# Designing a minibinder for a YlbF family regulator

The target is a YlbF family regulator from Bacillota, possibly a single domain of the full protein. The site considered here is a helical surface that mixes aromatic and aliphatic side chains with polar and charged ones.

Target sequence: MENEQMDIIAMTRKLGAMLQQDDRYTAYHLAKQANDQDEDLQKLIGEFNLKRMELNSEMSKPDKDRDKLTALDGKIKELYGQIMANKNMAVFNNVKNAMDELLSQINMIITMSANGEDPATCSVEHSCGGNCSSCGGCH

Starting minibinder, 67 residues: SMREAIELLARQIEELRDPKAYSRASAFFVFYGLYRLAMAADGEDLDRVDALWNEALRVREAQRRAQ

Predicted complex (target, then binder):
Amino acid sequence: MENEQMDIIAMTRKLGAMLQQDDRYTAYHLAKQANDQDEDLQKLIGEFNLKRMELNSEMSKPDKDRDKLTALDGKIKELYGQIMANKNMAVFNNVKNAMDELLSQINMIITMSANGEDPATCSVEHSCGGNCSSCGGCH
Amino acid sequence: SMREAIELLARQIEELRDPKAYSRASAFFVFYGLYRLAMAADGEDLDRVDALWNEALRVREAQRRAQ
């Protein structure tokens, strides 16, 4: 029992507990809940999904209607703008990014330590930097 | 790169399978990313994007029924 506090698994469980007490964790889950409960926002997301399905259906046709494709693309961009202007979505995006950054830093320390780097000095900044091809599109 | 963006979205779809990680906003960003790639992709990349879109729809439906 006391060895669990001294071994790797016990320390990992402690890390998990600290994560759940971190303000970023709390903010992320509160924002996730507020976002999911925002009926106006969810309606806009539903409309976006429907228009994307309509676009995909038209794109699959041999005799595509170019005017219809242009109108659907325009409507999708309009819906995206409305969704990103929603206050709950903006908050969620910010806190999700902060939570993702924290998790990335934790995973980087663990990964670099397993690869022989010094956990006390290894870099955790720019986890999605220019050399990280797995982070494509993130900055 | 297009391949890197596709693999990122594939990973995000796998994360959405976990009910604790799933949110409608996270699913929205996946669908928007897939939309952007579908407008730019061709050939095998487009086939891959379409497969991921269908996978994301299945994940979304499963999560909506579970919640």
């Amino acid at each position: 029992m006391e060895n669990e506090q001294m071994d790797i698994i016990a320390m990992t469980r402690k890390l998990g507990a600290m994560l759940q007490q971190d303000d970023r964790y709390t903010a992320y889950h509160l924002a996730k809940q507020a976002n999911d409960q925002d009926e106006d926002l969810q309606k806009l997301i539903g409309e976006f999904n429907l228009k994307r399905m309509e676009l995909n259906s038209e794109m699959s046709k041999p005799d595509k209607d170019r005017d219809k494709l242009t109108a659907l693309d325009g409507k999708i961009k309009e819906l995206y703008g409305q969704i990103m202007a929603n206050k709950n979505m903006a908050v969620f995006n910010n806190v999700k990014n902060a939570m993702d950054e924290l998790l990335s830093q934790i995973n980087m320390i663990i990964t670099m330590s397993a690869n022989g780097e010094d956990p006390a000095t290894c870099s955790v900044e720019h986890s999605c930097g220019g050399n990280c091809s797995s982070c494509g599109g993130c900055h | 790169s297009m391949r890197e963006a596709i693999e990122l979205l594939a990973r995000q779809i796998e994360e959405l399978r976990d009910p604790k990680a799933y949110s409608r906003a996270s699913a929205f960003f996946v669908f928007y990313g897939l939309y952007r790639l579908a407008m730019a992709a061709d050939g095998e990349d487009l086939d891959r994007v379409d497969a991921l879109w269908n996978e994301a729809l299945r994940v979304r439906e499963a999560q909506r029924r579970a919640q």

Every structure here is predicted, and every verdict on binding is computed from those structures, not measured. Each step mutates the working design, meaning the best variant so far, and is compared with it.

## Binder helices 2 and 3

How does the starting design respond to p.Ser23Met in the loop, together with p.Phe29Leu and p.Tyr35His in helix 2? It ranks worse. Neither version can be placed reliably on the target, so contacts cannot explain the difference. The starting sequence remains the working design.

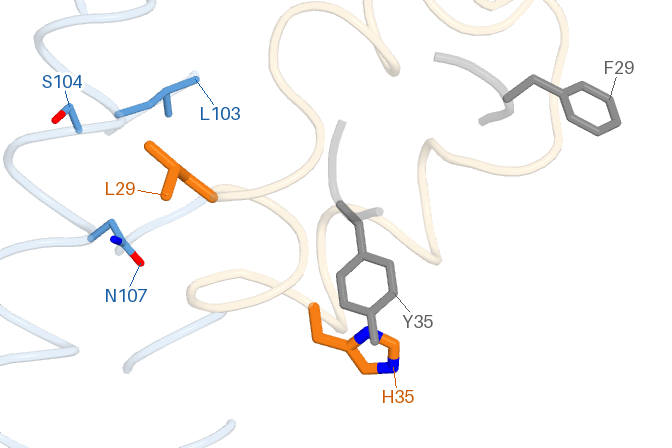
Mutations p.Phe29Leu and p.Tyr35His, with the old binder laid onto the new pose, old side chains in gray, new ones in orange, and target Leu103, Ser104 and Asn107 in blue. Dashes in these pictures mark polar contacts in a single prediction; the text counts only contacts that most of the models share.

What does p.Trp53Met do in helix 3? The variant is expected to be a far stronger binder and becomes the working design. The binder now adopts a credible pose, although its Met53 only grazes target Arg52. So light a contact hardly explains the gain. One inference is that the rigid tryptophan ring obstructs docking, whereas a slim, flexible methionine fits.

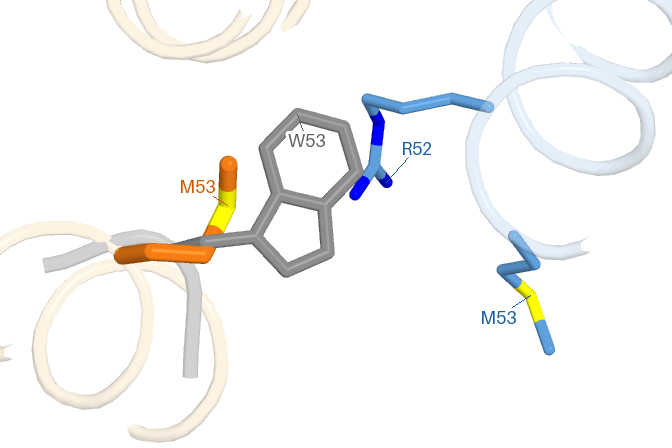
Binder mutation p.Trp53Met beside target Arg52 and Met53.

What follows from p.Tyr32Val in helix 2? It is predicted to be very harmful, so tyrosine stays. Binder Tyr32 lies against target Phe48 and Tyr80, and with valine the whole pose becomes uncertain. A short, branched side chain probably cannot reach across this aromatic patch as a ring does.

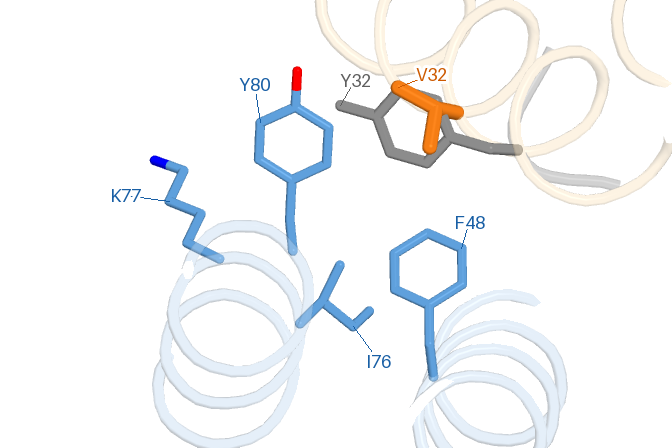
Binder mutation p.Tyr32Val with target Phe48, Ile76, Lys77 and Tyr80.

How do p.Asp50Leu and p.Leu57Asp fare together in helix 3? The pair ranks better, and both enter the working design. Binder Asp50 has no lasting partner, whereas Leu50 rests on target Met59. Binder Leu57 only brushes target Arg52, whereas Asp57 forms a salt bridge with it. The binder also shifts, so its Tyr35 hydrogen-bonds to the backbone of target Asp73 and its Met39 meets target Leu55 and Asp73. Both mutations suit their neighbours, nonpolar to nonpolar and acid to base, but their contributions cannot be separated.

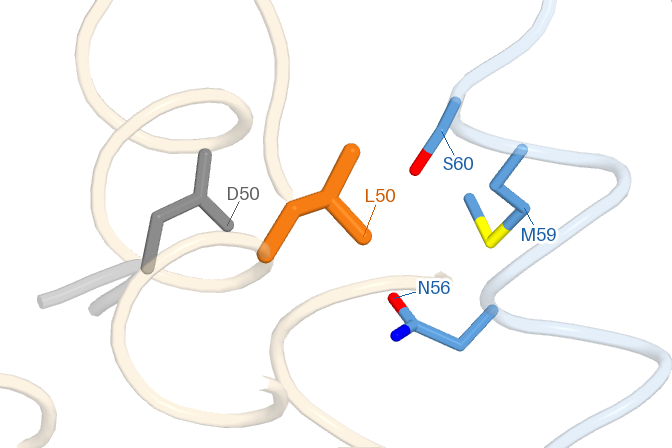
Binder mutation p.Asp50Leu near target Asn56, Met59 and Ser60.

What happens with p.Arg11Gly in helix 1 and p.Ala38Glu in helix 2? The ranking is about the same, and neither is kept. Binder position 11 makes no sustained contact with either side chain. Binder Glu38 engages target Met59 more fully than alanine does, but binder Leu50 loses that same partner, so the gain and loss may cancel.

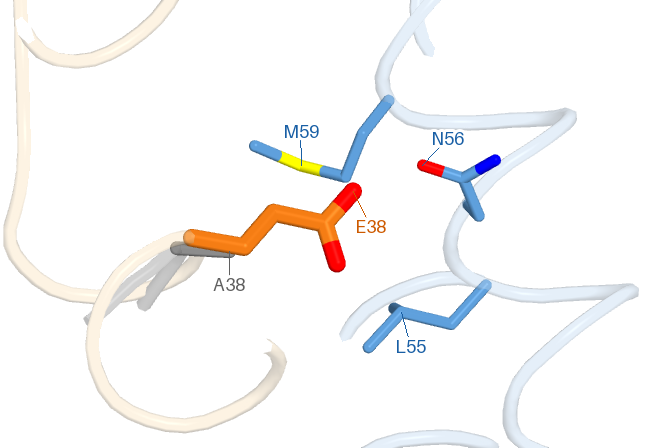
Binder mutation p.Ala38Glu with target Leu55, Asn56 and Met59.

Where do p.Arg24Ala in helix 2 and p.Asn54Ser in helix 3 leave the design? They are predicted to be harmless, but bring no gain and are set aside. Binder Arg24 gives up a salt bridge to target Asp36 and contact with Gln42, while the alanine meets target Ile45. Binder Ser54 lacks the hydrogen bond that Asn54 makes to target Asn56. These polar links appear dispensable, perhaps because water is a comparable partner.

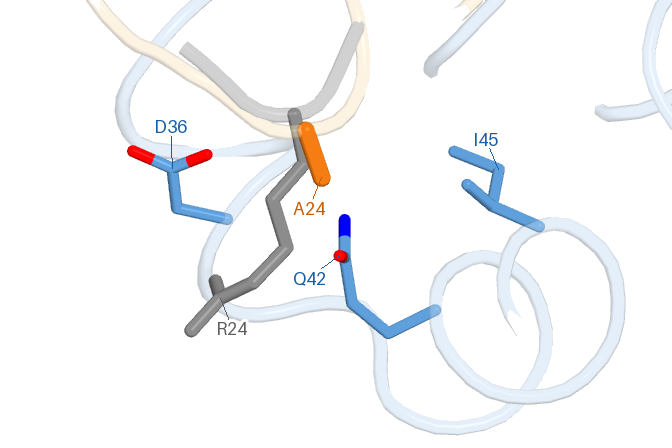
Binder mutation p.Arg24Ala with target Asp36, Gln42 and Ile45.

## The aromatic face, the loop and their surroundings

What is the effect of p.Phe29Leu with p.Tyr32Phe, both in helix 2? The variant ranks about level with the working design and does not replace it. Binder Phe29 touches target Met84, Met89, Phe92 and Asn93; leucine retains Met89 and reaches Lys96. Binder Phe32 sits against target Phe48 and Tyr80 just as tyrosine does. Taken with the valine result, this suggests that position 32 needs its ring much more than its hydroxyl.

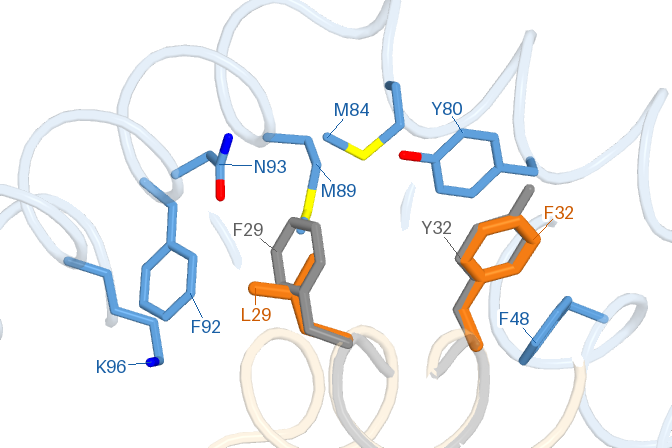
Binder mutations p.Phe29Leu and p.Tyr32Phe with target Phe48, Tyr80, Met84, Met89, Phe92, Asn93 and Lys96.

How does p.Phe31Lys in helix 2 compare? This variant is expected to be a weaker binder and is dropped. Lysine lies along target Phe48 and Arg52, as phenylalanine does, but brings a positive charge close to that arginine. Repulsion is a plausible cost. Elsewhere the changes are mixed: binder Tyr35 loses its bond to the backbone of target Asp73, binder Phe28 gains target Ile45, and binder Arg60 is no longer close to target Arg52.

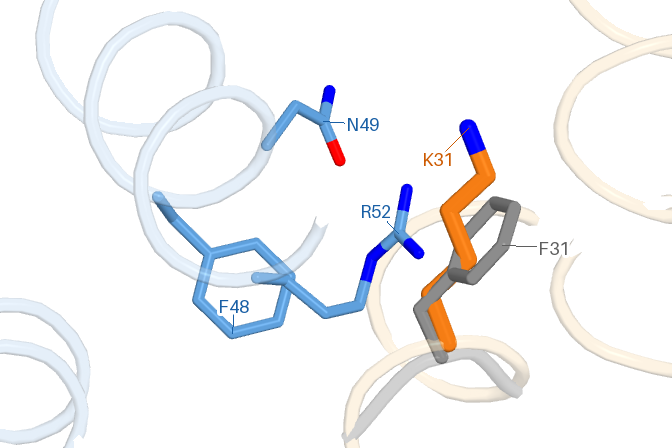
Binder mutation p.Phe31Lys beside target Phe48, Asn49 and Arg52.

What about p.Tyr22Gln in the loop? It ranks worse, and tyrosine is retained. Binder Tyr22 only skims target Lys32, while Gln22 hydrogen-bonds to it through the backbone. Binder Phe28 picks up target Ile45, and binder Phe29 loses target Asn93. These small exchanges do not clearly account for the decline.

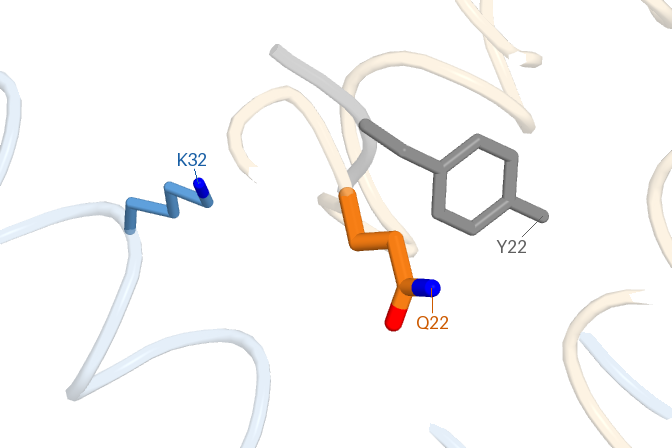
Binder mutation p.Tyr22Gln next to target Lys32.

Does p.Ala56Leu in helix 3 alter the prediction? It is predicted to be neutral and is not adopted at this step. Neither alanine nor leucine holds a contact with the target. Binder Tyr22 gains a backbone hydrogen bond to target Lys32, without evident benefit.

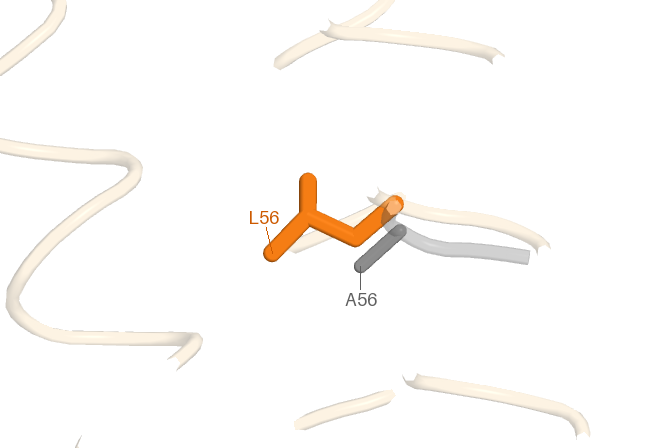
Binder mutation p.Ala56Leu, with no target residue close enough to be drawn.

What comes of p.Ser23Trp in the loop plus p.Tyr35Trp in helix 2? The variant ranks far worse and is discarded. Binder residue 23 moves from target Lys32 to Lys96. Binder Trp35 keeps target Leu55 and a hydrogen bond to Asp73, but trades Ile76 for Met59 and loses the bond to the Asp73 backbone. The binder repositions, bringing its Tyr22 to target Tyr28 and Leu103, while its Lys20, Arg24 and Ala25 part from target Lys32, Gln42 and Met89, respectively. Added bulk probably forces a poorer fit, though either tryptophan could be responsible.

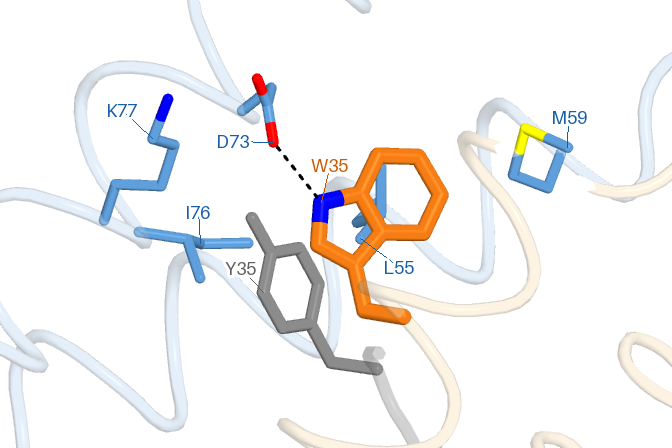
Binder mutation p.Tyr35Trp with target Leu55, Met59, Asp73, Ile76 and Lys77.

How does the design take p.Leu8Glu, p.Phe31Gly and p.Ala56Leu, one in each helix? Together they are predicted to be helpful, and all three are carried forward. Binder position 8 stays off the target. Binder Gly31 keeps only a trace of phenylalanine's contact with target Phe48 and Arg52, and binder Leu56 just reaches that arginine. Meanwhile binder Phe28 gains target Ile45, and binder Leu50 settles against target Asn56 with a backbone hydrogen bond, although binder Tyr35 loses its bond to the target Asp73 backbone.

Removing the ring at position 31 may let the surrounding residues seat better. Since p.Ala56Leu alone is neutral, the gain probably involves at least one of the other mutations, but neither is tested by itself.

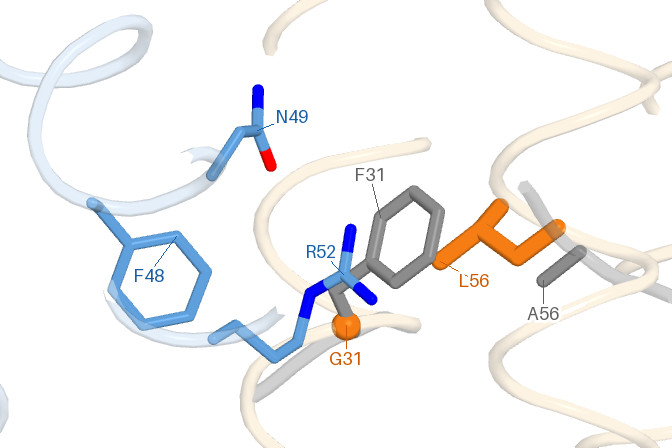
Binder mutations p.Phe31Gly and p.Ala56Leu with target Phe48, Asn49 and Arg52.

## Along helix 2 and across to helix 3

What does p.Arg24His change at the start of helix 2? The ranking hardly moves, and arginine stays. Histidine still touches target Gln42, but lacks arginine's hydrogen bond to it, along with the salt bridge and backbone bond to target Asp36. Once more, this polar network seems to contribute little.

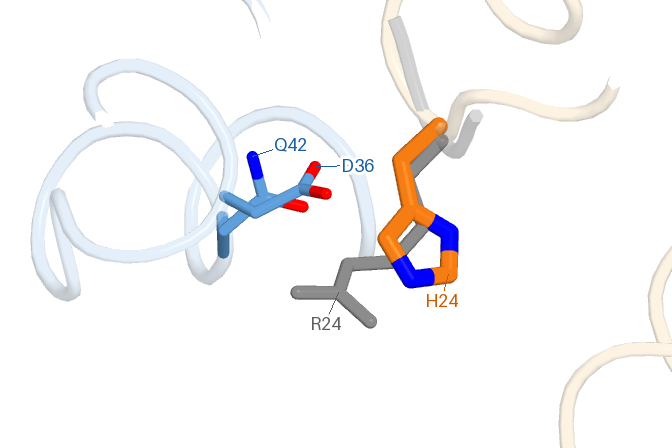
Binder mutation p.Arg24His with target Asp36 and Gln42.

How does p.Tyr35His fare on its own in helix 2? It is predicted to be harmless, though it is not taken up. Histidine preserves the hydrogen bond to target Asp73 and contact with Ile76, but gives up Leu55. Binder Tyr32 gains target Ile76, while binder Phe28, Ala38 and Met39 lose target Ile45, Met59 and Leu55, respectively. A smaller ring that can still hydrogen-bond appears sufficient here.

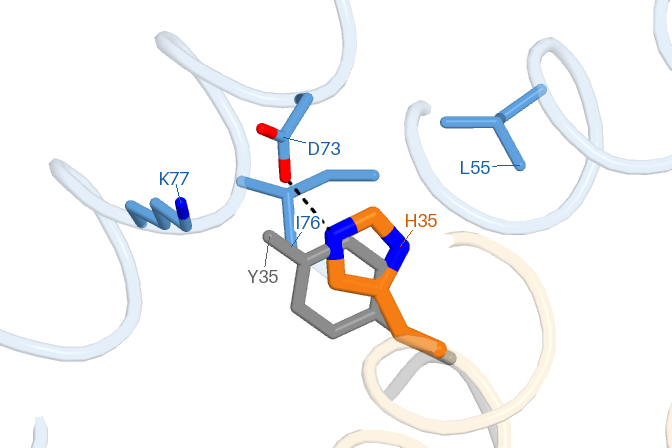
Binder mutation p.Tyr35His with target Leu55, Asp73, Ile76 and Lys77.

What results from p.Ser23Val in the loop and p.Phe28Ile in helix 2? A weaker binder is expected, so both are left behind. Binder Val23 keeps target Lys32 and adds Phe92. Binder Ile28 holds on to target Ile45, Phe48 and Tyr80, but misses Ile83 and Met89, which phenylalanine reaches. Binder Tyr32 and Tyr35 gain contacts around target Asp73, Ile76 and Lys77. Poorer filling of the hydrophobic patch is a reasonable explanation, although the valine may share the blame.

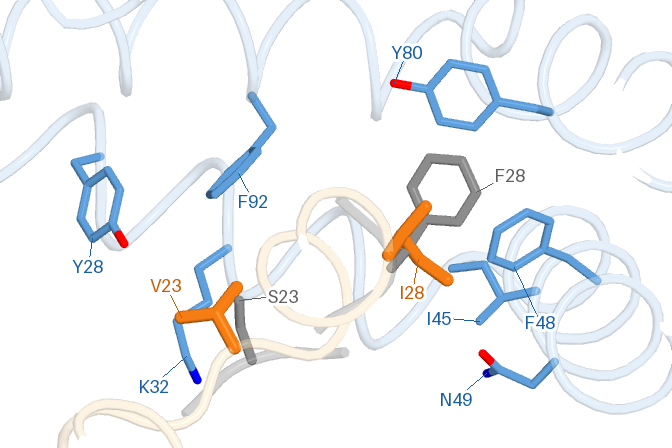
Binder mutations p.Phe28Ile and p.Ser23Val with target residues including Lys32, Ile45, Phe48, Tyr80 and Phe92.

Where does the design stand with p.Gly31Gln in helix 2 and p.Arg60Lys in helix 3? It ranks far worse, and the working design is unchanged. Binder Gln31 presses against target Phe48 and Arg52, which glycine scarcely meets. Binder Lys60 hydrogen-bonds to target Asn49, where arginine simply rests, and remains a positive charge near target Arg52. Further away, binder Tyr35 loses packing with target Asp73, binder Ala38 leaves target Met59, and binder Leu50 loses its bond to target Asn56. Refilling position 31 may pry these contacts apart, but an effect of the lysine cannot be excluded.

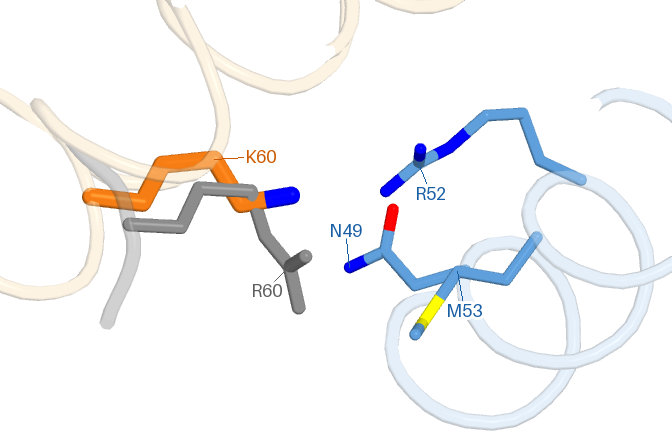
Binder mutation p.Arg60Lys with target Asn49, Arg52 and Met53.

## The rim of the interface

What do p.Ser26Glu in helix 2 and p.Ala51Ser in helix 3 bring? Predicted binding is about the same, and neither is retained. Binder Ser26 lightly touches target Tyr28, Phe92 and Lys96; glutamate lies more fully against them and hydrogen-bonds to the tyrosine. Binder position 51 has no regular partner either way. The cost of partly burying a charge may offset the added contact.

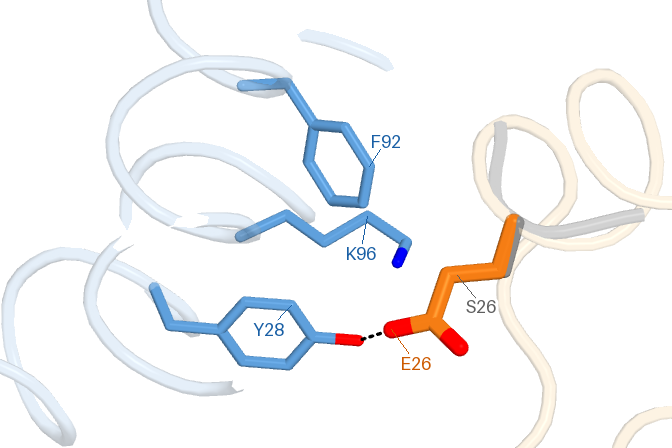
Binder mutation p.Ser26Glu with target Tyr28, Phe92 and Lys96.

How do p.Arg24Ala and p.Tyr32Phe in helix 2 combine with p.Arg60Ile in helix 3? The variant ranks roughly even with the working design, which stays in place. Binder Ala24 again exchanges target Asp36 and Gln42 for Ile45, and binder Phe32 maintains contact with target Phe48 and Tyr80. Binder Ile60 removes a positive charge near target Arg52 but loosens contact with target Asn49, effects that may balance.

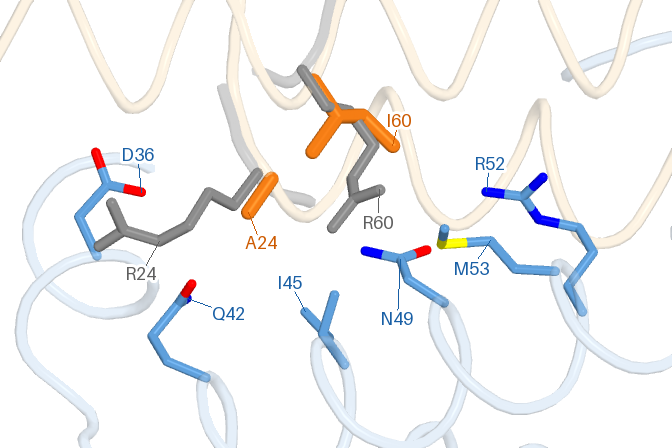
Binder mutations p.Arg24Ala and p.Arg60Ile with target Asp36, Gln42, Ile45, Asn49, Arg52 and Met53.

What is the outcome of p.Arg24Met with p.Ser26Arg, both early in helix 2? They are predicted to make little difference and are not kept. Binder Met24 lies against target Gln42 and Ile45 without arginine's polar bonds. Binder Arg26 only glances off target Tyr28 and Phe92, much like serine. Both positions appear tolerant of very different chemistry.

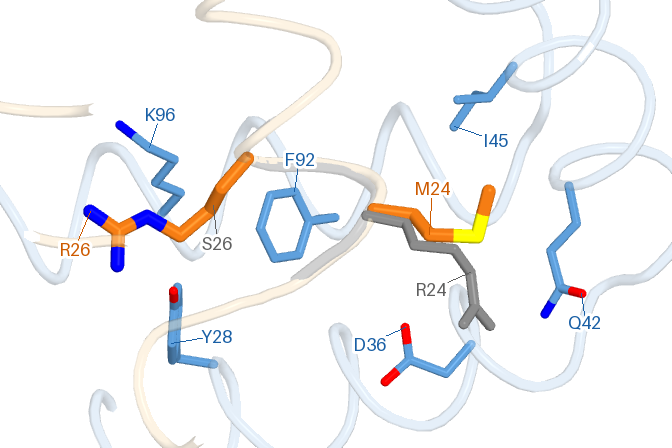
Binder mutations p.Arg24Met and p.Ser26Arg with target Tyr28, Asp36, Gln42, Ile45, Phe92 and Lys96.

## The whole interface

The best design of the series carries p.Leu8Glu, p.Phe31Gly, p.Asp50Leu, p.Trp53Met, p.Ala56Leu and p.Leu57Asp. It ranks far better than the start, and its interface is predicted with confidence.

Its sequence: SMREAIEELARQIEELRDPKAYSRASAFFVGYGLYRLAMAADGEDLDRVLALMNELDRVREAQRRAQ

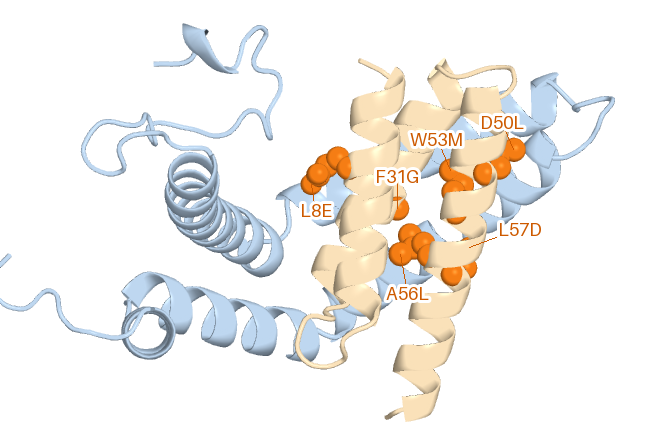
The whole final complex, with the target in pale blue, the binder in pale orange and the side chains that differ from the start as orange spheres.

The predictions favor a binder whose helix 2 lays aromatic rings on the hydrophobic surface around target Phe48 and Tyr80. Binder position 32 takes tyrosine or phenylalanine. Phenylalanine appears preferable at binder position 28, though that evidence comes from a paired mutation. At binder position 35, tyrosine or histidine supplies a ring and a hydrogen bond to target Asp73.

On helix 3, the clearest preference is methionine over tryptophan at binder position 53. Binder Leu50 and Asp57 are favored as a pair, offering a nonpolar side chain to target Met59 and a negative charge to target Arg52. Glycine at binder position 31, facing the same arginine, belongs to the best combination, although its own share is uncertain. Binder positions 24 and 26 accept varied side chains, and the combinations tried also tolerate Leu29, Glu38, Ser54 and Ile60.

In the binder, the predictions argue against valine at 32, tryptophan at 53, lysine at 31 and glutamine at 22. They also suggest caution with glutamine at 31, lysine at 60, tryptophan at 35 and larger replacements for Ser23, all of which appear only in combinations that rank worse.